# Editing a minibinder against a cyanobacterial valine–tRNA ligase

The target is valine–tRNA ligase from Cyanophyceae, possibly a single domain of it: MTATLIDPELEKQFELAIETIRTIRNLRAAAEIKPGVKVPIVLQSENIQEREILEACKAYIRDLGKVETLEVVSVLETEPERAFAGVVGTIQVLMPLSGIADLDALRAKLEKQFQKIEAEVKSLTGRLKNPGFINKAPAEIVRSAAESLEEAQKQSEILRDRLERLK

The starting design is an 85-residue minibinder: GDDDDDEEEEEEEEEINIIYILALFFLRRQLAQYGVSDRLTKMAARQLKALYKEMLKNGVSAKKARKKLLKAMKRLVRVYVELNQ

Here is the predicted structure of the unmutated complex.
Amino acid sequence: MTATLIDPELEKQFELAIETIRTIRNLRAAAEIKPGVKVPIVLQSENIQEREILEACKAYIRDLGKVETLEVVSVLETEPERAFAGVVGTIQVLMPLSGIADLDALRAKLEKQFQKIEAEVKSLTGRLKNPGFINKAPAEIVRSAAESLEEAQKQSEILRDRLERLK
Amino acid sequence: GDDDDDEEEEEEEEEINIIYILALFFLRRQLAQYGVSDRLTKMAARQLKALYKEMLKNGVSAKKARKKLLKAMKRLVRVYVELNQ
């Protein structure tokens, strides 16, 4: 009996590989890694099919993500203390920062960005709690403010997580 | 500025190259099993690359373009397998 080797999940496998590379590039940008610097990456997933695809395209991920060391593991025995993280499906993407980023400078920048976004969240929250604004402003303006608040809250959570990881 | 335009075009070209390389890798995994030649597989990958570039040129967001590309890839695999059988 010929085992079919057509993977009906081709679409999912391709998306997983590209999203992994994109996530690595986003982590590099978030940590302000210079274009010529290669980074360490750990890919953790308890899903064996995800790990098999990551292993199969490991060389491409390393090259396209500018990764020096790339580990694919099922379980993370020791979590890196100061690492930025992202998620692709059930894959945790970890980039340890030690030796590749100026942690003090990065922390100071993120603190400033966090203070700015928190002020924006506070301002938008206050506006949306004001009955005069909610009841009298055009619906489009109220909706726009709500969308801005949602975006600001998302950015606030991202920045808070990144600051926590630099502790 | 000129630097912003150059950097954005370079980043877009890098993403297009990533798309091509990954598409070729996955197409090879799928099509070789059915005896499809590497030449035809490369042709399929180039078709996907061209489609992606055209979508970006027409203002389709990169995220939406990638979703449409995944559907096109699935169709291309089906077509090339059927033609080879």

All structures and binding changes here come from a computational model, and none is measured.

## The middle of the binder's first helix

The first variant changes binder isoleucine 19 to leucine, and our calculations indicate that this disfavors complex formation. In the starting design, which serves as the baseline, Ile19 rests against target Ile18. Leucine is just as large and hydrophobic, but it branches one carbon farther from the backbone, so the contact may depend on shape. The variant has no reliably predicted placement on the target, which leaves this an inference. Ile19 stays.

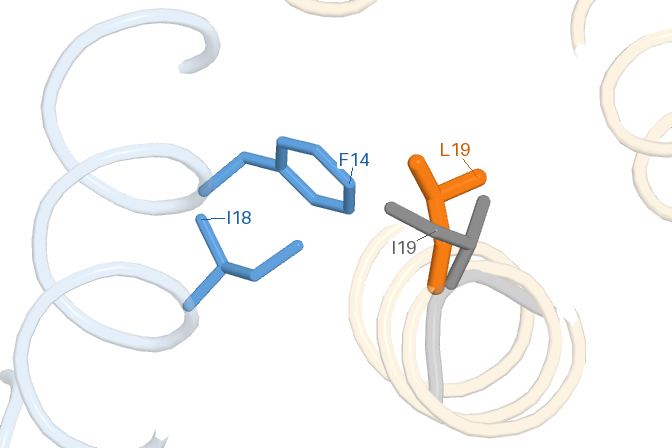
Isoleucine 19 to leucine near target Phe14 and Ile18, with the old side chain in gray, the new one in orange and target residues in blue. The close-ups each come from a single predicted structure, whose polar contacts are dashed; some don't hold up in repeat predictions, and the text doesn't count them.

With binder phenylalanine 26 changed to methionine, the design is predicted to bind much less tightly than the baseline. The Phe26 ring lies among target Leu10, Gln13, Phe14, Ala17 and Ile53, a largely nonpolar patch. The model cannot settle on an arrangement for the methionine variant. A slender, flexible chain probably cannot cover this patch as a flat, rigid ring does, and the edit is dropped.

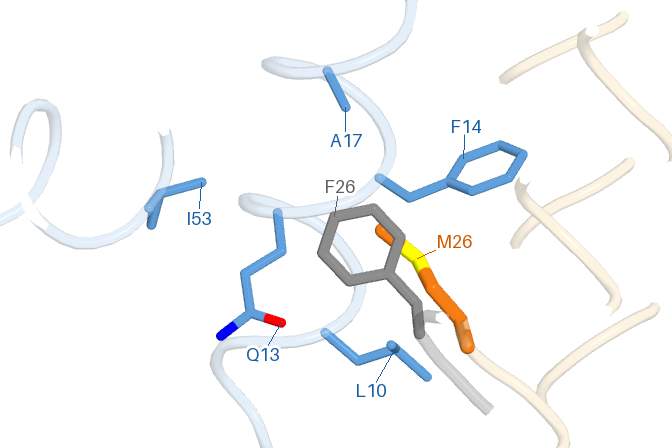
Phenylalanine 26 to methionine, with target Leu10, Gln13, Phe14, Ala17 and Ile53.

## The edges of the interface and the rest of the first helix

The variant that changes binder glutamate 14 to lysine appears in the model to be a weaker binder. Glu14 forms a salt bridge with target Arg25. Lysine reverses the charge, which would replace that attraction with repulsion, although the predicted complex is too uncertain to show where the lysine goes. The baseline keeps its glutamate.

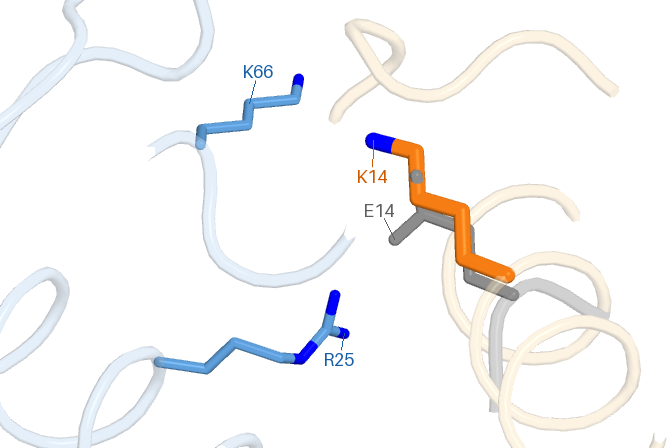
Glutamate 14 to lysine, beside target Arg25 and Lys66.

Following the edit of binder tyrosine 34 to tryptophan, predicted binding is weaker. Tyr34 sits in the loop after the first helix and only grazes target Ile6, and the tryptophan variant yields no dependable structure of the complex. So light a contact does not explain the loss. Tyrosine is retained.

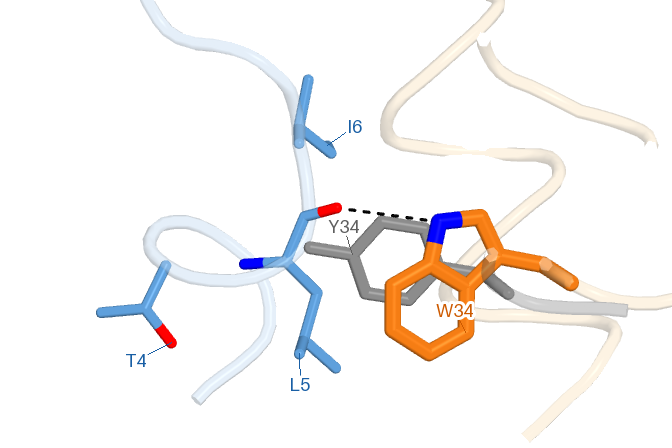
Tyrosine 34 to tryptophan, near target Thr4, Leu5 and Ile6.

Changing binder phenylalanine 26 to tyrosine is expected to lower affinity sharply. The edit keeps the ring that meets target Leu10, Phe14 and their neighbors, and adds only a hydroxyl at its tip, yet the model no longer places the binder with any assurance. The hydroxyl may lack room, or be buried without a hydrogen-bond partner. Together with the methionine result, this suggests that the patch needs both a particular shape and a nonpolar surface. Phe26 remains.

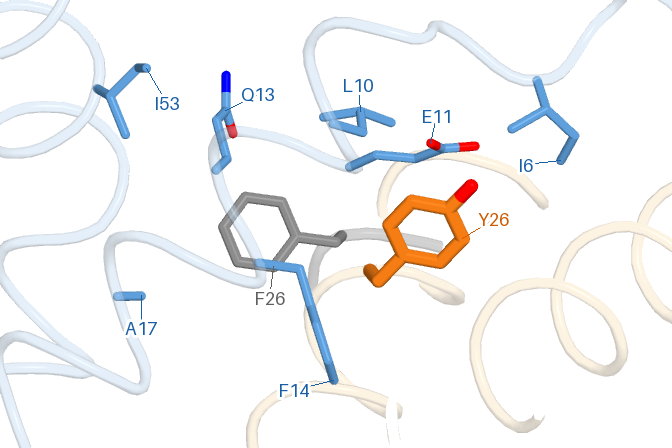
Phenylalanine 26 to tyrosine, among target Ile6, Leu10, Glu11, Gln13, Phe14, Ala17 and Ile53.

When binder isoleucine 21 becomes serine, modelled binding is severely impaired. Ile21, on the first helix, lies against target Tyr60 and Leu64. Serine is too short and polar to offer these residues a comparable hydrophobic surface. That is the likely cost, though no trustworthy bound structure emerges to confirm it. The edit is set aside.

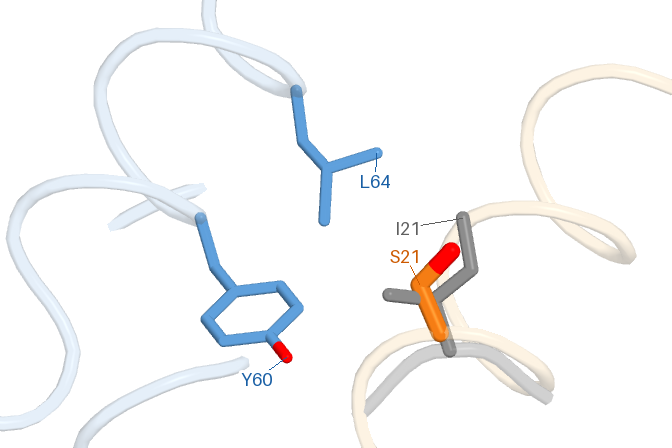
Isoleucine 21 to serine, facing target Tyr60 and Leu64.

Our calculations indicate that changing binder phenylalanine 26 to tryptophan strongly disfavors the complex. The variant's position on the target is unresolved, but the larger double ring plausibly overfills the space by target Leu10, Phe14 and Ala17. A flexible chain, a hydroxylated ring and a larger ring all fare far worse here, which points to a close fit around phenylalanine. The baseline is unchanged.

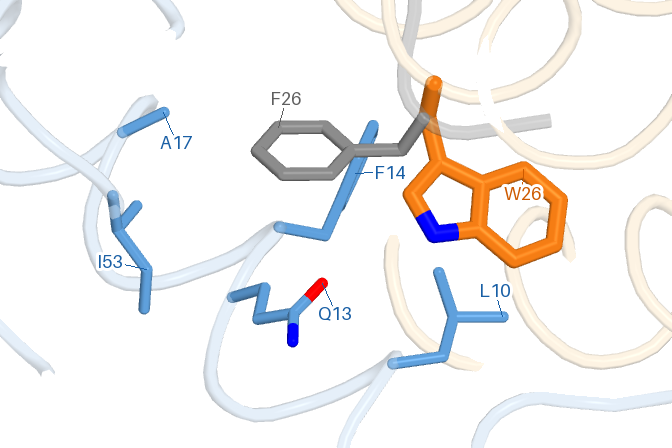
Phenylalanine 26 to tryptophan, with target Leu10, Gln13, Phe14, Ala17 and Ile53.

The variant with binder glutamine 30 changed to asparagine is predicted to bind far less tightly. Gln30, late in the first helix, lies against target Asp7 and forms a hydrogen bond with its backbone. Asparagine has the same amide on a chain one carbon shorter, so it may simply fail to reach the target. The model offers no firm structure against which to check this. Gln30 is kept.

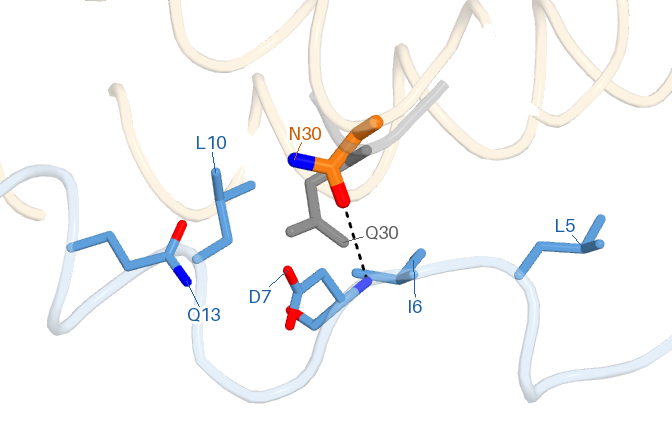
Glutamine 30 to asparagine, near target Leu5, Ile6, Asp7, Leu10 and Gln13.

Changing binder phenylalanine 25 to leucine gives what the model regards as a weaker binder. Phe25 covers target Ala56, Cys57 and Tyr60, next to the spot that binder Ile21 occupies. Leucine preserves the hydrophobic character but has less surface and no aromatic ring to set against Tyr60. With the variant's docking uncertain, reduced coverage is only a likely explanation. The edit is not carried forward.

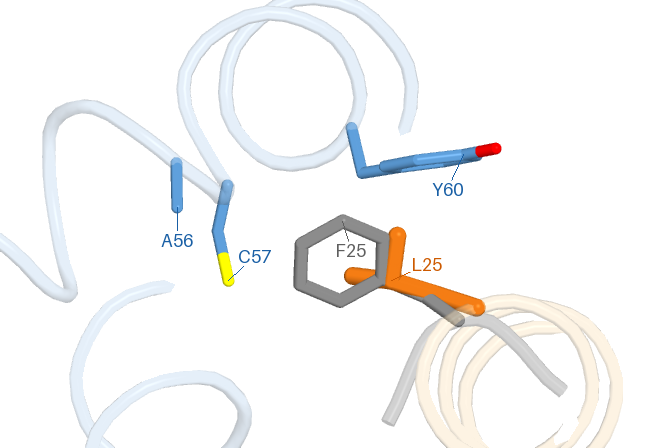
Phenylalanine 25 to leucine, opposite target Ala56, Cys57 and Tyr60.

## The third helix and the loop at position 34

After binder methionine 73 is changed to leucine, the design is predicted to bind more strongly. Met73, on the third helix, touches target Leu10 and Phe14, two residues that binder Phe26 also meets. Leu73 has the same partners, so the contacts alone do not account for the gain. Leucine may fit the space more snugly, and it has less flexibility to lose on binding. This variant becomes the baseline.

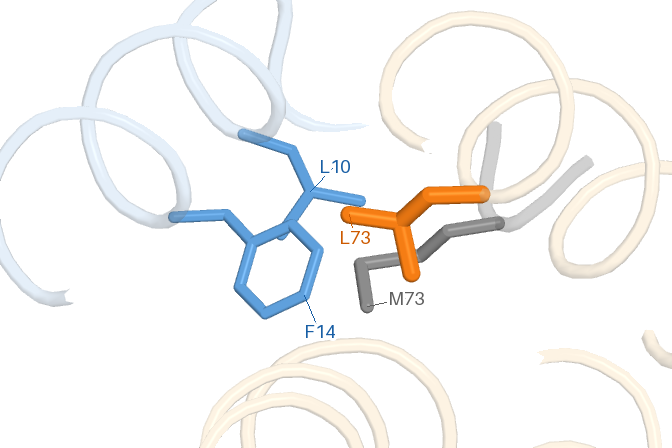
Methionine 73 to leucine, against target Leu10 and Phe14.

Changing binder lysine 74 to phenylalanine is expected to reduce affinity greatly. Lys74 only brushes target Glu11, and the phenylalanine variant has no well-defined bound arrangement. That slight contact hardly explains so large a drop. Possibly the lysine's positive charge helps near this acidic part of the target, where a bulky nonpolar ring would be poorly matched. Lys74 stays.

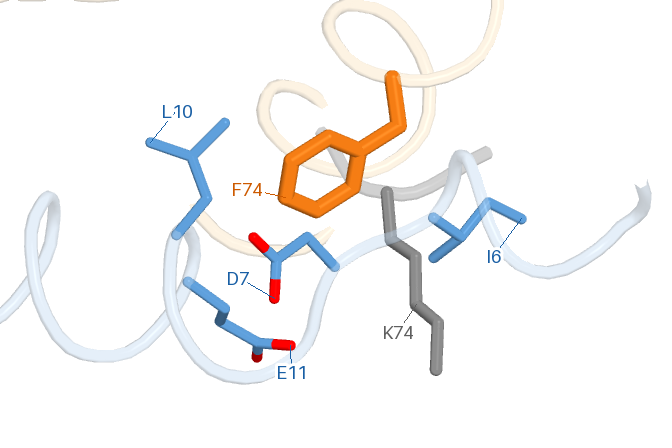
Lysine 74 to phenylalanine, near target Ile6, Asp7, Leu10 and Glu11.

Introduced into the baseline, the edit of binder leucine 73 to valine badly impairs computed binding. Leu73 reaches target Leu10 and Phe14, whereas the valine variant cannot be positioned reliably. Valine is shorter, and its branch next to the backbone suits a helix less well. Since methionine and leucine both make these contacts, the site seems to require enough length, with leucine providing the better shape. Leu73 is retained.

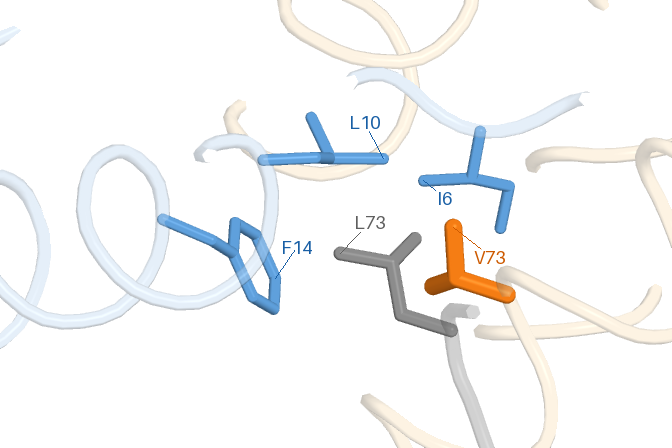
Leucine 73 to valine, with target Ile6, Leu10 and Phe14.

Our calculations indicate that changing binder tyrosine 34 to isoleucine heavily disfavors complex formation. In the current baseline, Tyr34 leans on target Leu5. The prediction for isoleucine is too unsure to show what replaces that contact. Both this smaller side chain and the larger tryptophan lose ground, so tyrosine's particular reach or its hydroxyl may matter. The loop keeps Tyr34.

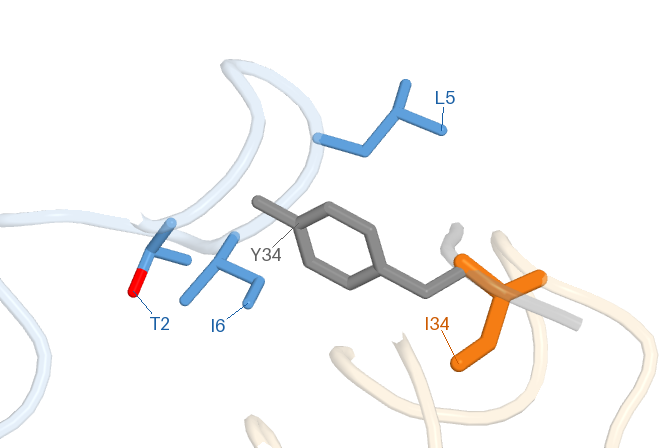
Tyrosine 34 to isoleucine, near target Thr2, Leu5 and Ile6.

## The two ends of the first helix's contact face

With binder glutamate 15 changed to methionine, the design is predicted to bind much more tightly than the baseline. Glu15 forms a salt bridge with target Arg22, and Met15 instead lies against that arginine. One helical turn away, binder Glu11 gains a salt bridge with target Arg25.

Arginine has a hydrocarbon stem and a flat head that a nonpolar side chain can cover, while an exposed salt bridge competes with water and may contribute little. The gain could come from the new packing, the new salt bridge or both, since a single edit brings them together. Met15 joins Leu73 in the baseline.

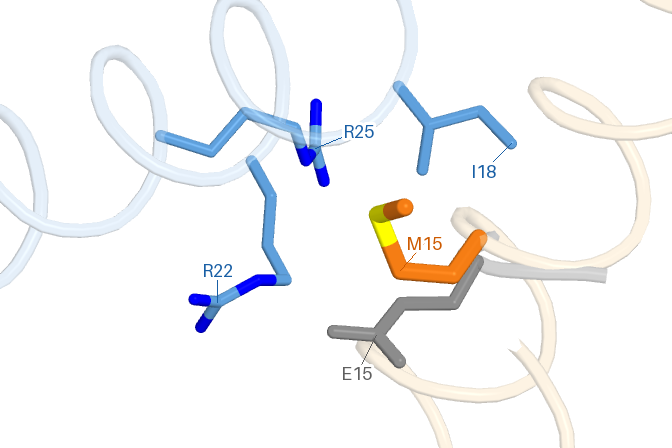
Glutamate 15 to methionine, with target Ile18, Arg22 and Arg25.

The variant that changes binder glutamine 30 to phenylalanine looks about the same as the baseline in predicted binding. In this baseline, Gln30 rests on target Leu10 and no longer has its earlier hydrogen bond to target Asp7. Phe30 touches both Asp7 and Leu10. Meanwhile, binder Leu73 picks up a contact with target Glu11 and binder Leu70 loses one, so the packing shifts without a net benefit.

Alongside the asparagine result, this suggests that reach matters more than the amide at position 30, although the two edits start from different baselines. Gln30 stays.

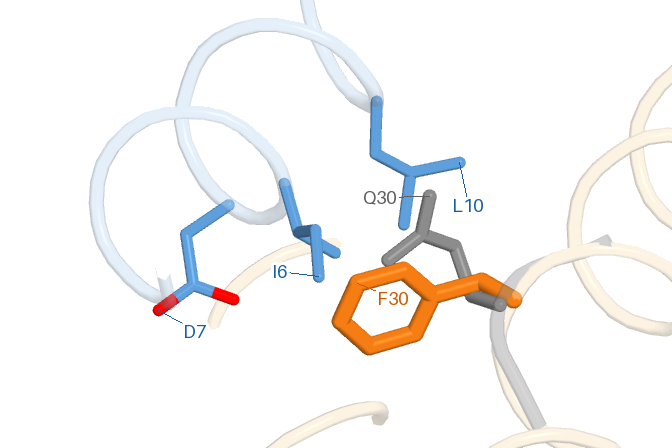
Glutamine 30 to phenylalanine, beside target Ile6, Asp7 and Leu10.

## What the target wants from a binder

The best design carries two edits, methionine 73 to leucine and glutamate 15 to methionine. Its interface is confidently modelled, and it is predicted to bind far better than the starting design.

Its sequence is: GDDDDDEEEEEEEEMINIIYILALFFLRRQLAQYGVSDRLTKMAARQLKALYKEMLKNGVSAKKARKKLLKALKRLVRVYVELNQ

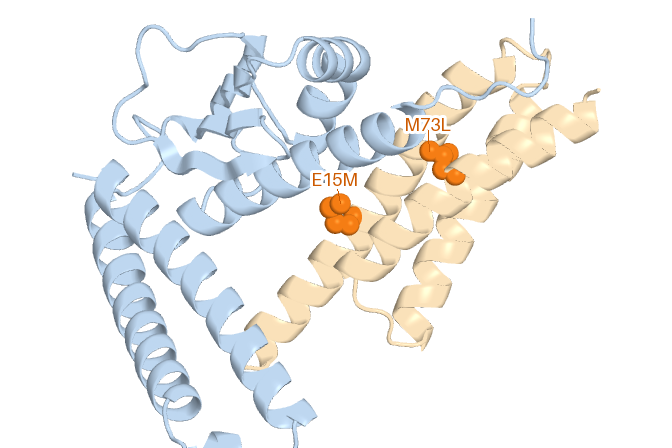
The whole final complex, with the target in pale blue, the binder in pale orange and the side chains that differ from the start as orange spheres.

The predictions favor a closely fitted hydrophobic face over the target helix that carries Leu10, Phe14, Ala17, Ile18 and Ile21. On the binder, this calls for phenylalanine at 26, leucine at 73 and isoleucine at 19. Binder Ile18, Leu22, Leu69 and Leu70 also cover this helix in the model, though no variant tests them. A second patch, formed by target Cys57, Tyr60 and Leu64, favors large nonpolar side chains, supplied by binder Ile21 and Phe25.

At the edges, the predictions favor methionine at binder position 15 against target Arg22, and acidic residues near target Arg25. In the final model, binder Glu11 makes the salt bridge to that arginine while binder Glu14 lies against it. Toward the target's N-terminus, they favor a side chain with enough reach at binder position 30, lysine at 74 beside target Glu11, and tyrosine at 34, which in the final model forms a hydrogen bond with the backbone of target Leu5.

The changes the predictions advise against are smaller side chains at binder positions 21, 25, 30, 34 and 73, a positive charge at 14, and bulkier rings at 34 and 74. Even close relatives of Ile19 and Phe26 are expected to weaken binding, which suggests that matching this target's shape matters as much as matching its hydrophobicity.